# Designing a minibinder against a NusG-like domain

The target was a NusG-like N-terminal domain-containing protein, possibly represented here by a single domain. Its binding site combined a helix, a neighbouring strand and nearby loops.

Target sequence: MEATERDIKKWYPVCTQSRAEKKAYSELTRKNITSYLPLQRQMKQWSDRKKWVEEPLIRSYLFVHISRQQQAEVLMTSGIARFIYFSGHIASMPEQQIEQLKLLTASPYELEITENNLLEGEKITIKAGPLQGMSGEVVAYRSQKKLLVRMTELNHAILVHIPASLIGRR

Starting minibinder, 69 residues: MTVEEKVRRVAEKYGVDPEEIKREFFEIFREKIVEDYTDEELEELFEANVDIFLEYYEEKMRRKREREQ

Co-folded model of the target and the binder:
């Protein structure tokens, strides 16, 4: 039992130093530690040109898929500050939530990160389009209906700027 | 258990000063971090990471004992 639990890999959020997300991701990759840094493309002005860059979607966070035995190795990696505690335990993320992040970042929709402080909205599942099958909440944000996907362990949430017809249509 | 109690137990196991364990954490985190931490921030990081750090420390000390035998 103990050996099986120690060998099971889970997704853990980790906090990095500010602006060290890409460095930490690179170092973890060099160590052959499976990790995921959600990125979002942004157009940046560069001197006399515009350039697409990928910036961390969730500042100071990335995710590692590790066994309990690997936690110390991750912590000692350059750029990593700490694991996250939730309800007195080191937080782990359901694999489904990691897959949701991957779908969201691959989608054409604009994403906005906010604190997890919005009132509970109506729970829905998206019925069509690139996010078909994703569950979330319908919330009013700045006088528009948006899809909200909560990351409770991080005290963050994602507002998805999706056409209202895909979230409010019956 | 409190953070102090956890550190003291490991320190007794390996015959070291509990403050040396904490100082090692501070040294490691200052060297591996891009921005300087205040002493207060290092205290918070030590408390947040104590369980994982003590596991690392014990593995390090176990390997040291094996080399010396």
């Amino acid at each position: 039992m103990e050996a099986t639990e120690r060998d099971i890999k889970k997704w853990y959020p980790v906090c990095t130093q500010s602006r060290a997300e890409k460095k930490a991701y690179s170092e973890l990759t060099r160590k052959n530690i499976t990790s995921y840094l959600p990125l979002q493309r942004q157009m940046k002005q560069w001197s006399d040109r515009k350039k697409w860059v990928e910036e961390p979607l969730i500042r100071s966070y990335l995710f590692v898929h590790i066994s309990r035995q690997q936690q110390a190795e991750v912590l000692m990696t350059s750029g990593i500050a700490r694991f996250i505690y939730f309800s007195g335990h080191i937080a782990s993320m359901p694999e489904q939530q990691i897959e949701q992040l991957k779908l969201l970042t691959a989608s054409p929709y604009e994403l906005e990160i906010t604190e997890n402080n919005l009132l509970e909205g109506e729970k829905i599942t998206i019925k069509a389009g690139p996010l078909q099958g994703m569950s979330g909440e319908v919330v009013a944000y700045r006088s528009q209906k948006k899809l909200l996907v909560r990351m409770t362990e991080l005290n963050h949430a994602i507002l998805v700027h999706i056409p209202a017809s895909l979230i409010g249509r019956r | 258990m409190t953070v102090e109690e956890k550190v003291r137990r490991v320190a007794e196991k390996y015959g070291v000063d509990p403050e040396e364990i904490k100082r090692e954490f501070f040294e490691i985190f200052r060297e591996k971090i891009v921005e300087d931490y205040t002493d207060e921030e290092l205290e918070e990081l030590f408390e947040a990471n104590v369980d994982i750090f003590l596991e690392y420390y014990e593995e390090k000390m176990r390997r040291k004992r094996e080399r010396e035998q």

At the outset, the binder's third helix lay against target Leu75, Met76 and their neighbours, while its second helix and the following loop reached target Gln17 and the stretch from Leu75 to Ile80. Each round mutated the parent sequence, meaning the best design so far. All structures and binding effects here were computed, and only experiments could confirm them.

## Round 1: I52Q

With I52Q, predicted binding deteriorated sharply relative to the parent sequence. Binder Ile52, in the third helix, had nestled among target Gln71, Ala72, Leu75, Phe83 and Ile90, whereas the variant had no reliable placement. A polar amide probably suited this largely hydrophobic pocket poorly.

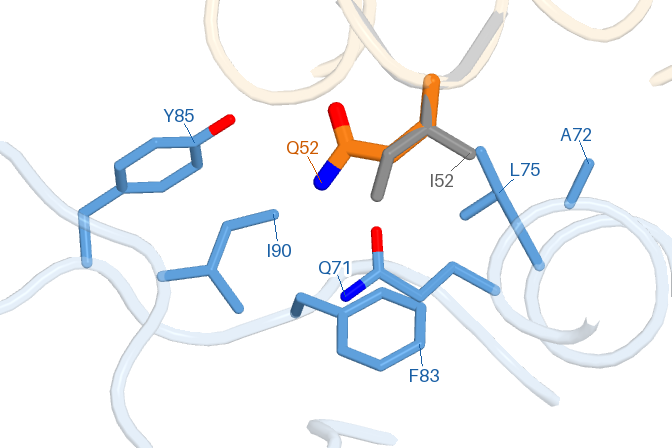
I52Q overlaid on the parent's pose near target Leu75, Phe83 and Ile90, with the old side chain gray, the new one orange and target residues blue. Here and below, any dashes link polar atoms that lie close in one sampled model; the text goes by what most predictions agree on, which may be fewer bonds.

## Round 2: E20S, V34Y, E35D

The binder was altered by E20S, V34Y and E35D, and its predicted grip tightened. In the loop, Val34 had offered a backbone hydrogen bond to target Gln17; Tyr34 instead rested against target Ala20, Lys23, Ser78 and Gly79. Asp35 kept its backbone bond to Gln17, while binder Lys32 lost one to Ser78. Position 20, in the second helix, made no lasting contact either way.

The ring's broader coverage plausibly helped, although no mutation was tested alone. All three entered the parent sequence.

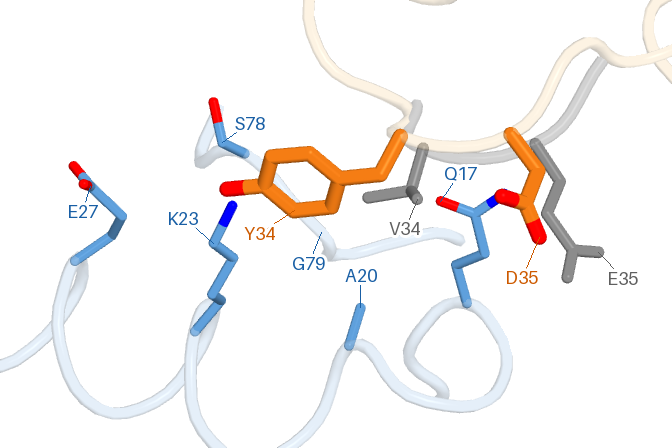
V34Y and E35D beside target Gln17, Ala20, Lys23, Ser78 and Gly79.

## Round 3: A48L, D51T

For the A48L and D51T variant, predicted affinity fell steeply. In the third helix, Ala48 had grazed target Arg82 and Tyr85, and Asp51 had grazed Tyr85. Leu48 pressed against target Tyr85 and Ile90, while Thr51 made no stable contact.

The binder shifted, its loop gaining bonds to target Ala81 and Arg82 but losing contacts with Gln17 and Ala20. The added bulk may have displaced it. The parent was kept.

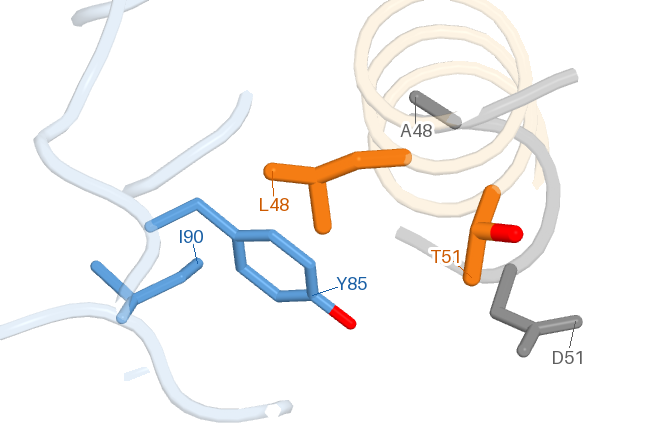
A48L and D51T near target Tyr85 and Ile90, with the old binder overlaid on the new pose.

## Round 4: N49H, E55K

Per the model, binding after N49H and E55K moved far downward. In the third helix, Asn49 had touched target Leu75 and Arg82 and hydrogen-bonded to the Ala81 backbone, while Glu55 had formed a salt bridge with target Arg68. The variant had no dependable pose and was dropped. A bulky ring at 49 or charge repulsion at 55 could have been responsible.

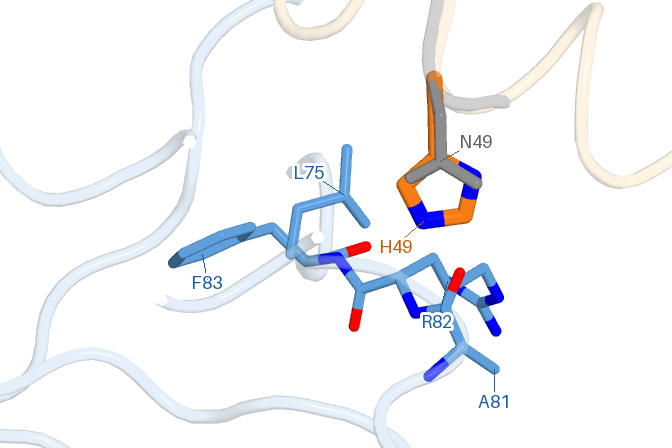
N49H overlaid on the parent's pose near target Leu75, Ala81, Arg82 and Phe83.

## Round 5: Y34F, D35Q, L45I

With Y34F, D35Q and L45I, computed binding deteriorated greatly. Phe34 preserved the tyrosine's contacts, but Gln35 lacked the backbone bond to target Gln17. In the third helix, Ile45 only skimmed target Ala81, which Leu45 had leaned against. These losses suggested a cause, though the missing hydroxyl could also have mattered. The parent stayed.

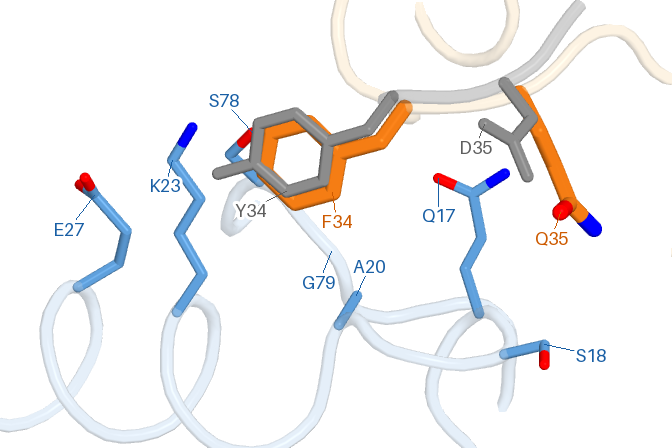
Y34F and D35Q near target Gln17, Ala20, Lys23, Ser78 and Gly79.

## Round 6: Y56I

The binder received Y56I, and its modelled grip loosened drastically. Tyr56, in the third helix, had lain against target Met76; with isoleucine, no trustworthy pose emerged. Aromatic rings pair well with methionine, and the shorter, branched side chain probably could not reproduce that fit. Tyrosine was retained.

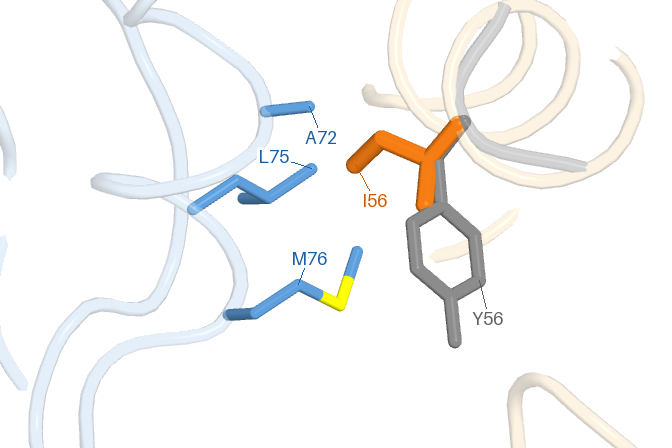
Y56I overlaid on the parent's pose near target Ala72, Leu75 and Met76.

## Round 7: D35E, D36P

For the D35E and D36P variant, expected affinity rose. Restored Glu35 kept the backbone bond to target Gln17. Pro36 brushed Gln17, where Asp36 had made no persistent contact, while binder Tyr37 lost its contact there.

The contacts did not explain the gain. Proline restricts backbone motion and may have steadied the loop, but its effect was not isolated. Both mutations were carried forward.

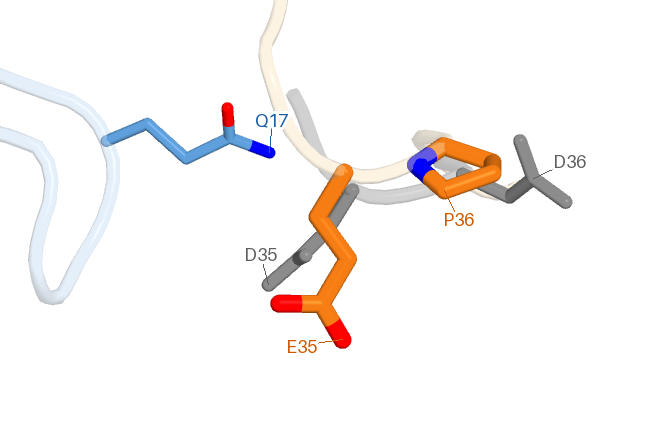
D35E and D36P beside target Gln17.

## Round 8: F29M, Y34V, I52V

In the model, binding after F29M, Y34V and I52V moved steeply downward. Phe29, in the second helix, had touched target Leu75 and Ala81; methionine reached only Ala81. Val34 kept the backbone bond to target Gln17 that Tyr34 by then also made, but gave up the ring's contacts. Val52 no longer reached target Ile90.

Although binder Tyr37 regained Gln17, the thinner packing probably outweighed this. None of the three was kept.

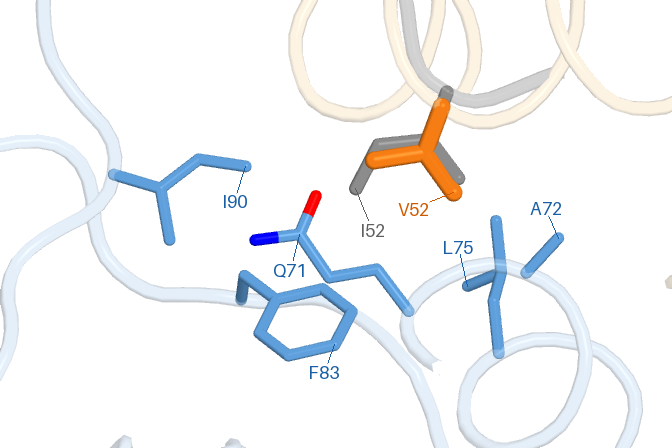
I52V among target Gln71, Ala72, Leu75, Phe83 and Ile90.

## Round 9: K32N

With K32N, predicted binding deteriorated. Lys32, in the second helix, had hydrogen-bonded to the backbone of target Leu75, Thr77 and Ile80, lain against Met76, and shared a backbone bond with Gly79. Asn32 merely brushed target Gln17 and Gly79.

Lysine's long, positively charged side chain suits the carbonyls exposed where a helix ends, and asparagine was probably too short to reach them. Lysine stayed.

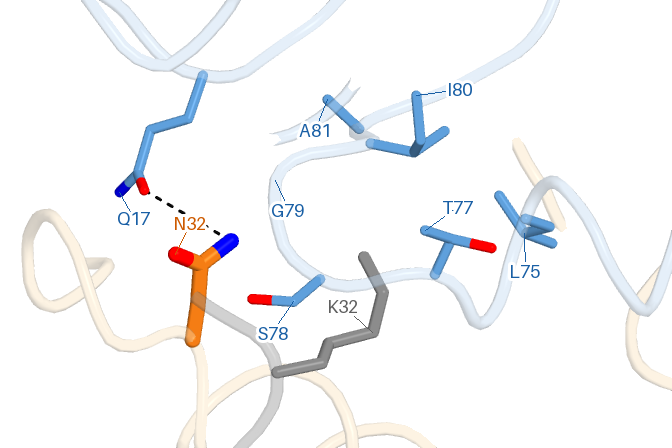
K32N beside target Leu75, Thr77, Gly79 and Ile80.

## Round 10: N49E

The binder was altered by N49E, and its computed grip loosened. Glu49 still touched target Leu75 and Arg82, but traded the bond to Ala81 for bonds to Tyr85 and the Phe83 backbone. Binder Leu45 lost target Ala81, Ile52 lost Ile90, and Ser78 met Lys32 instead of Tyr34.

Unlike asparagine, glutamate cannot ordinarily donate a side-chain hydrogen bond, and its new arrangement apparently disturbed nearby packing. Asparagine was retained.

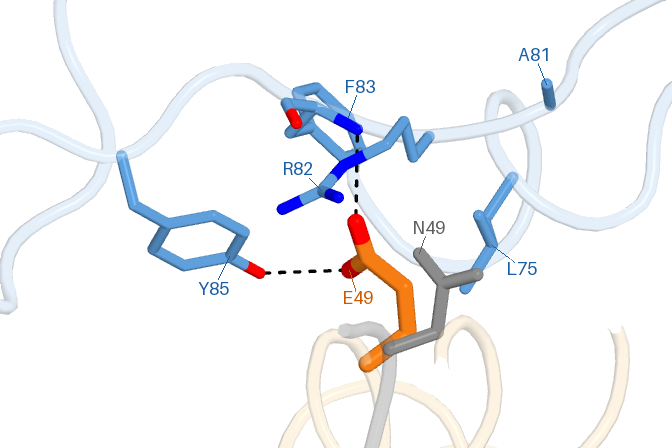
N49E near target Leu75, Ala81, Arg82, Phe83 and Tyr85.

## Round 11: E35N

For the E35N variant, predicted affinity stayed about level. The backbone bond to target Gln17 persisted, and binder Lys32 added contact with target Ser78. A negative charge therefore seemed unnecessary at this loop position. The parent was unchanged.

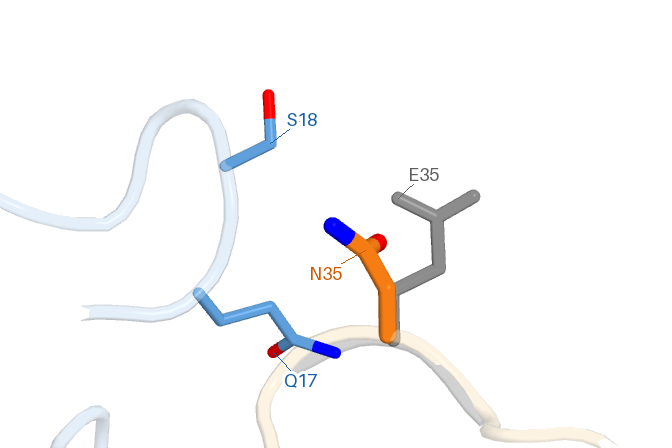
E35N beside target Gln17 and Ser18.

## Round 12: I33L

Per the model, binding after I33L moved neither up nor down appreciably. Both side chains only grazed target Gln17 from the loop. Binder Tyr37 gained Gln17 while Phe29 lost target Ala81. Exchanging similar hydrophobic residues at the interface's edge apparently mattered little, and the parent stood.

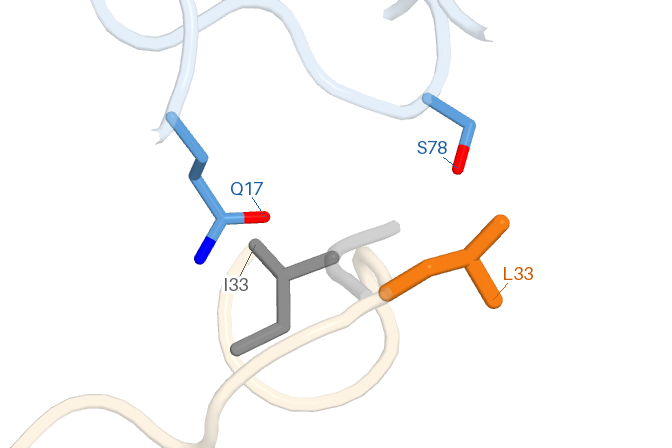
I33L near target Gln17 and Ser78.

## Round 13: F29H, K32Y

With F29H and K32Y, modelled binding deteriorated severely, and the variant had no credible placement. Histidine put a polar ring where Phe29 had met target Leu75 and Ala81, and tyrosine removed the amine that had bonded to the target's backbone. Either could have been damaging, and neither was adopted.

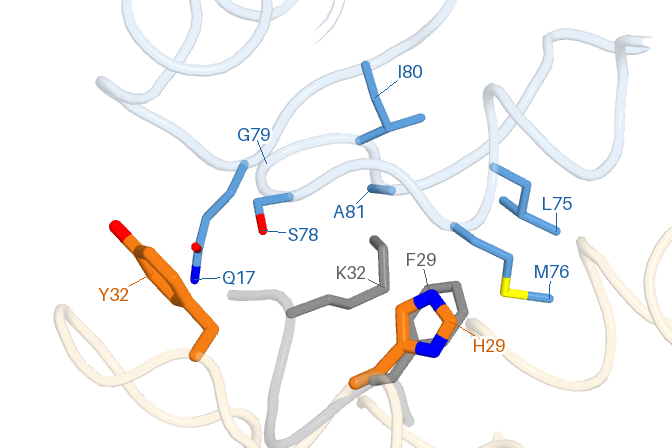
F29H and K32Y overlaid on the parent's pose near target Leu75, Met76, Ile80 and Ala81.

## Round 14: Y34G, L45G

The binder received Y34G and L45G, and its predicted grip loosened greatly, leaving the pose uncertain. The mutations removed the ring that had covered target Ala20, Lys23, Ser78 and Gly79, and the leucine beside target Ala81. Glycine's flexibility may also have unsettled the loop and third helix. The parent was kept.

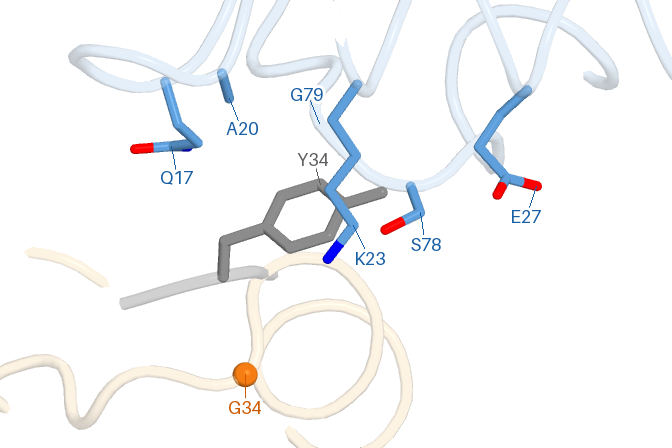
Y34G near target Ala20, Lys23, Ser78 and Gly79.

## Round 15: I33S

For the I33S variant, predicted affinity rose. Serine, like isoleucine, only skimmed target Gln17, while binder Lys32 gained target Ser78 and Tyr37 regained Gln17. Each of those contacts had appeared separately without benefit, so they did not clearly explain the result. A small polar residue may have suited this loop better than isoleucine or leucine. Ser33 joined the parent sequence.

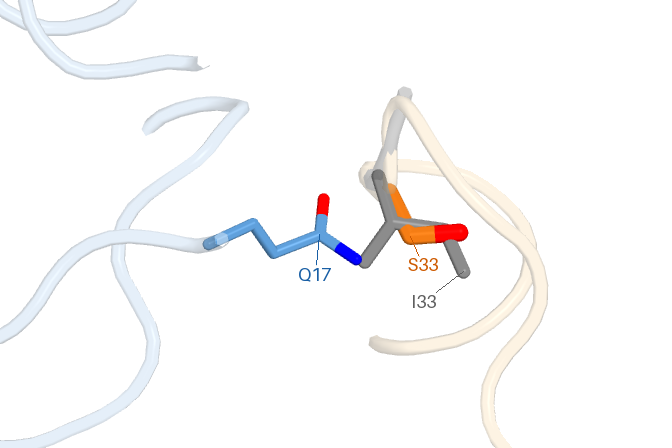
I33S beside target Gln17.

## Round 16: A48F, E55K

In the model, binding after A48F and E55K moved far downward. The binder adopted a different pose, with Phe48 against target Gln69, whereas Ala48 had sat near Arg82 and Tyr85. Lys55 had no lasting partner to replace the salt bridge with target Arg68. Crowding and charge reversal were both plausible causes, and the parent stayed.

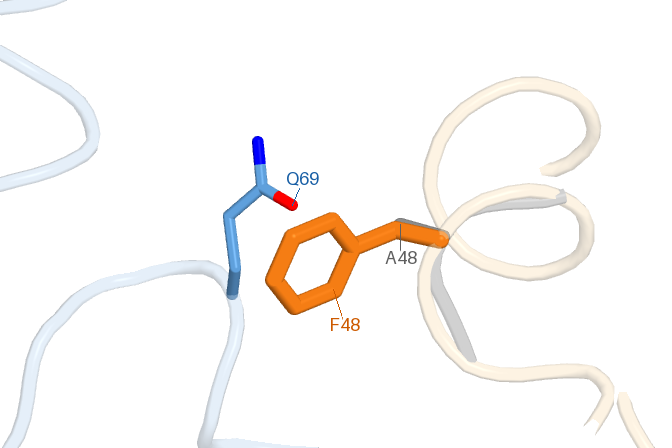
A48F near target Gln69, with the old binder overlaid on the new pose.

## What this target wanted from a binder

The best design came from round 15 and carried E20S, I33S, V34Y and D36P. Its predicted binding far exceeded that of the starting design, and its interface was modelled with confidence.

Final sequence: MTVEEKVRRVAEKYGVDPESIKREFFEIFREKSYEPYTDEELEELFEANVDIFLEYYEEKMRRKREREQ

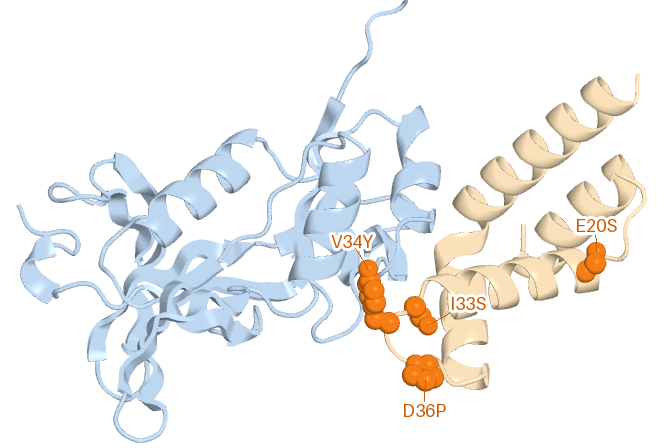
The final complex, with the target pale blue, the binder pale orange and side chains differing from the start as orange spheres.

The predictions favored a hydrophobic centre: binder Ile52 in the pocket bounded by target Leu75, Phe83 and Ile90, and aromatic Tyr56 on target Met76. Binder Phe29, Leu45 and Phe53 supported this packing, though none was tested alone. Binder Lys32 supplied a long hydrogen-bond donor to the target's backbone, and Asn49 a compact amide beside target Ala81.

In the binder's loop, the predictions favored small, polar Ser33 and, on evidence from combined mutations, Tyr34 and Pro36. Position 35 accepted glutamate or asparagine, each keeping the backbone bond to target Gln17.

They argued against glutamine at binder position 52, isoleucine at 56, asparagine at 32 and glutamate at 49. Less certainly, since these changes were never isolated, they also discouraged bulk at 48 and a positive charge at 55, opposite target Arg68.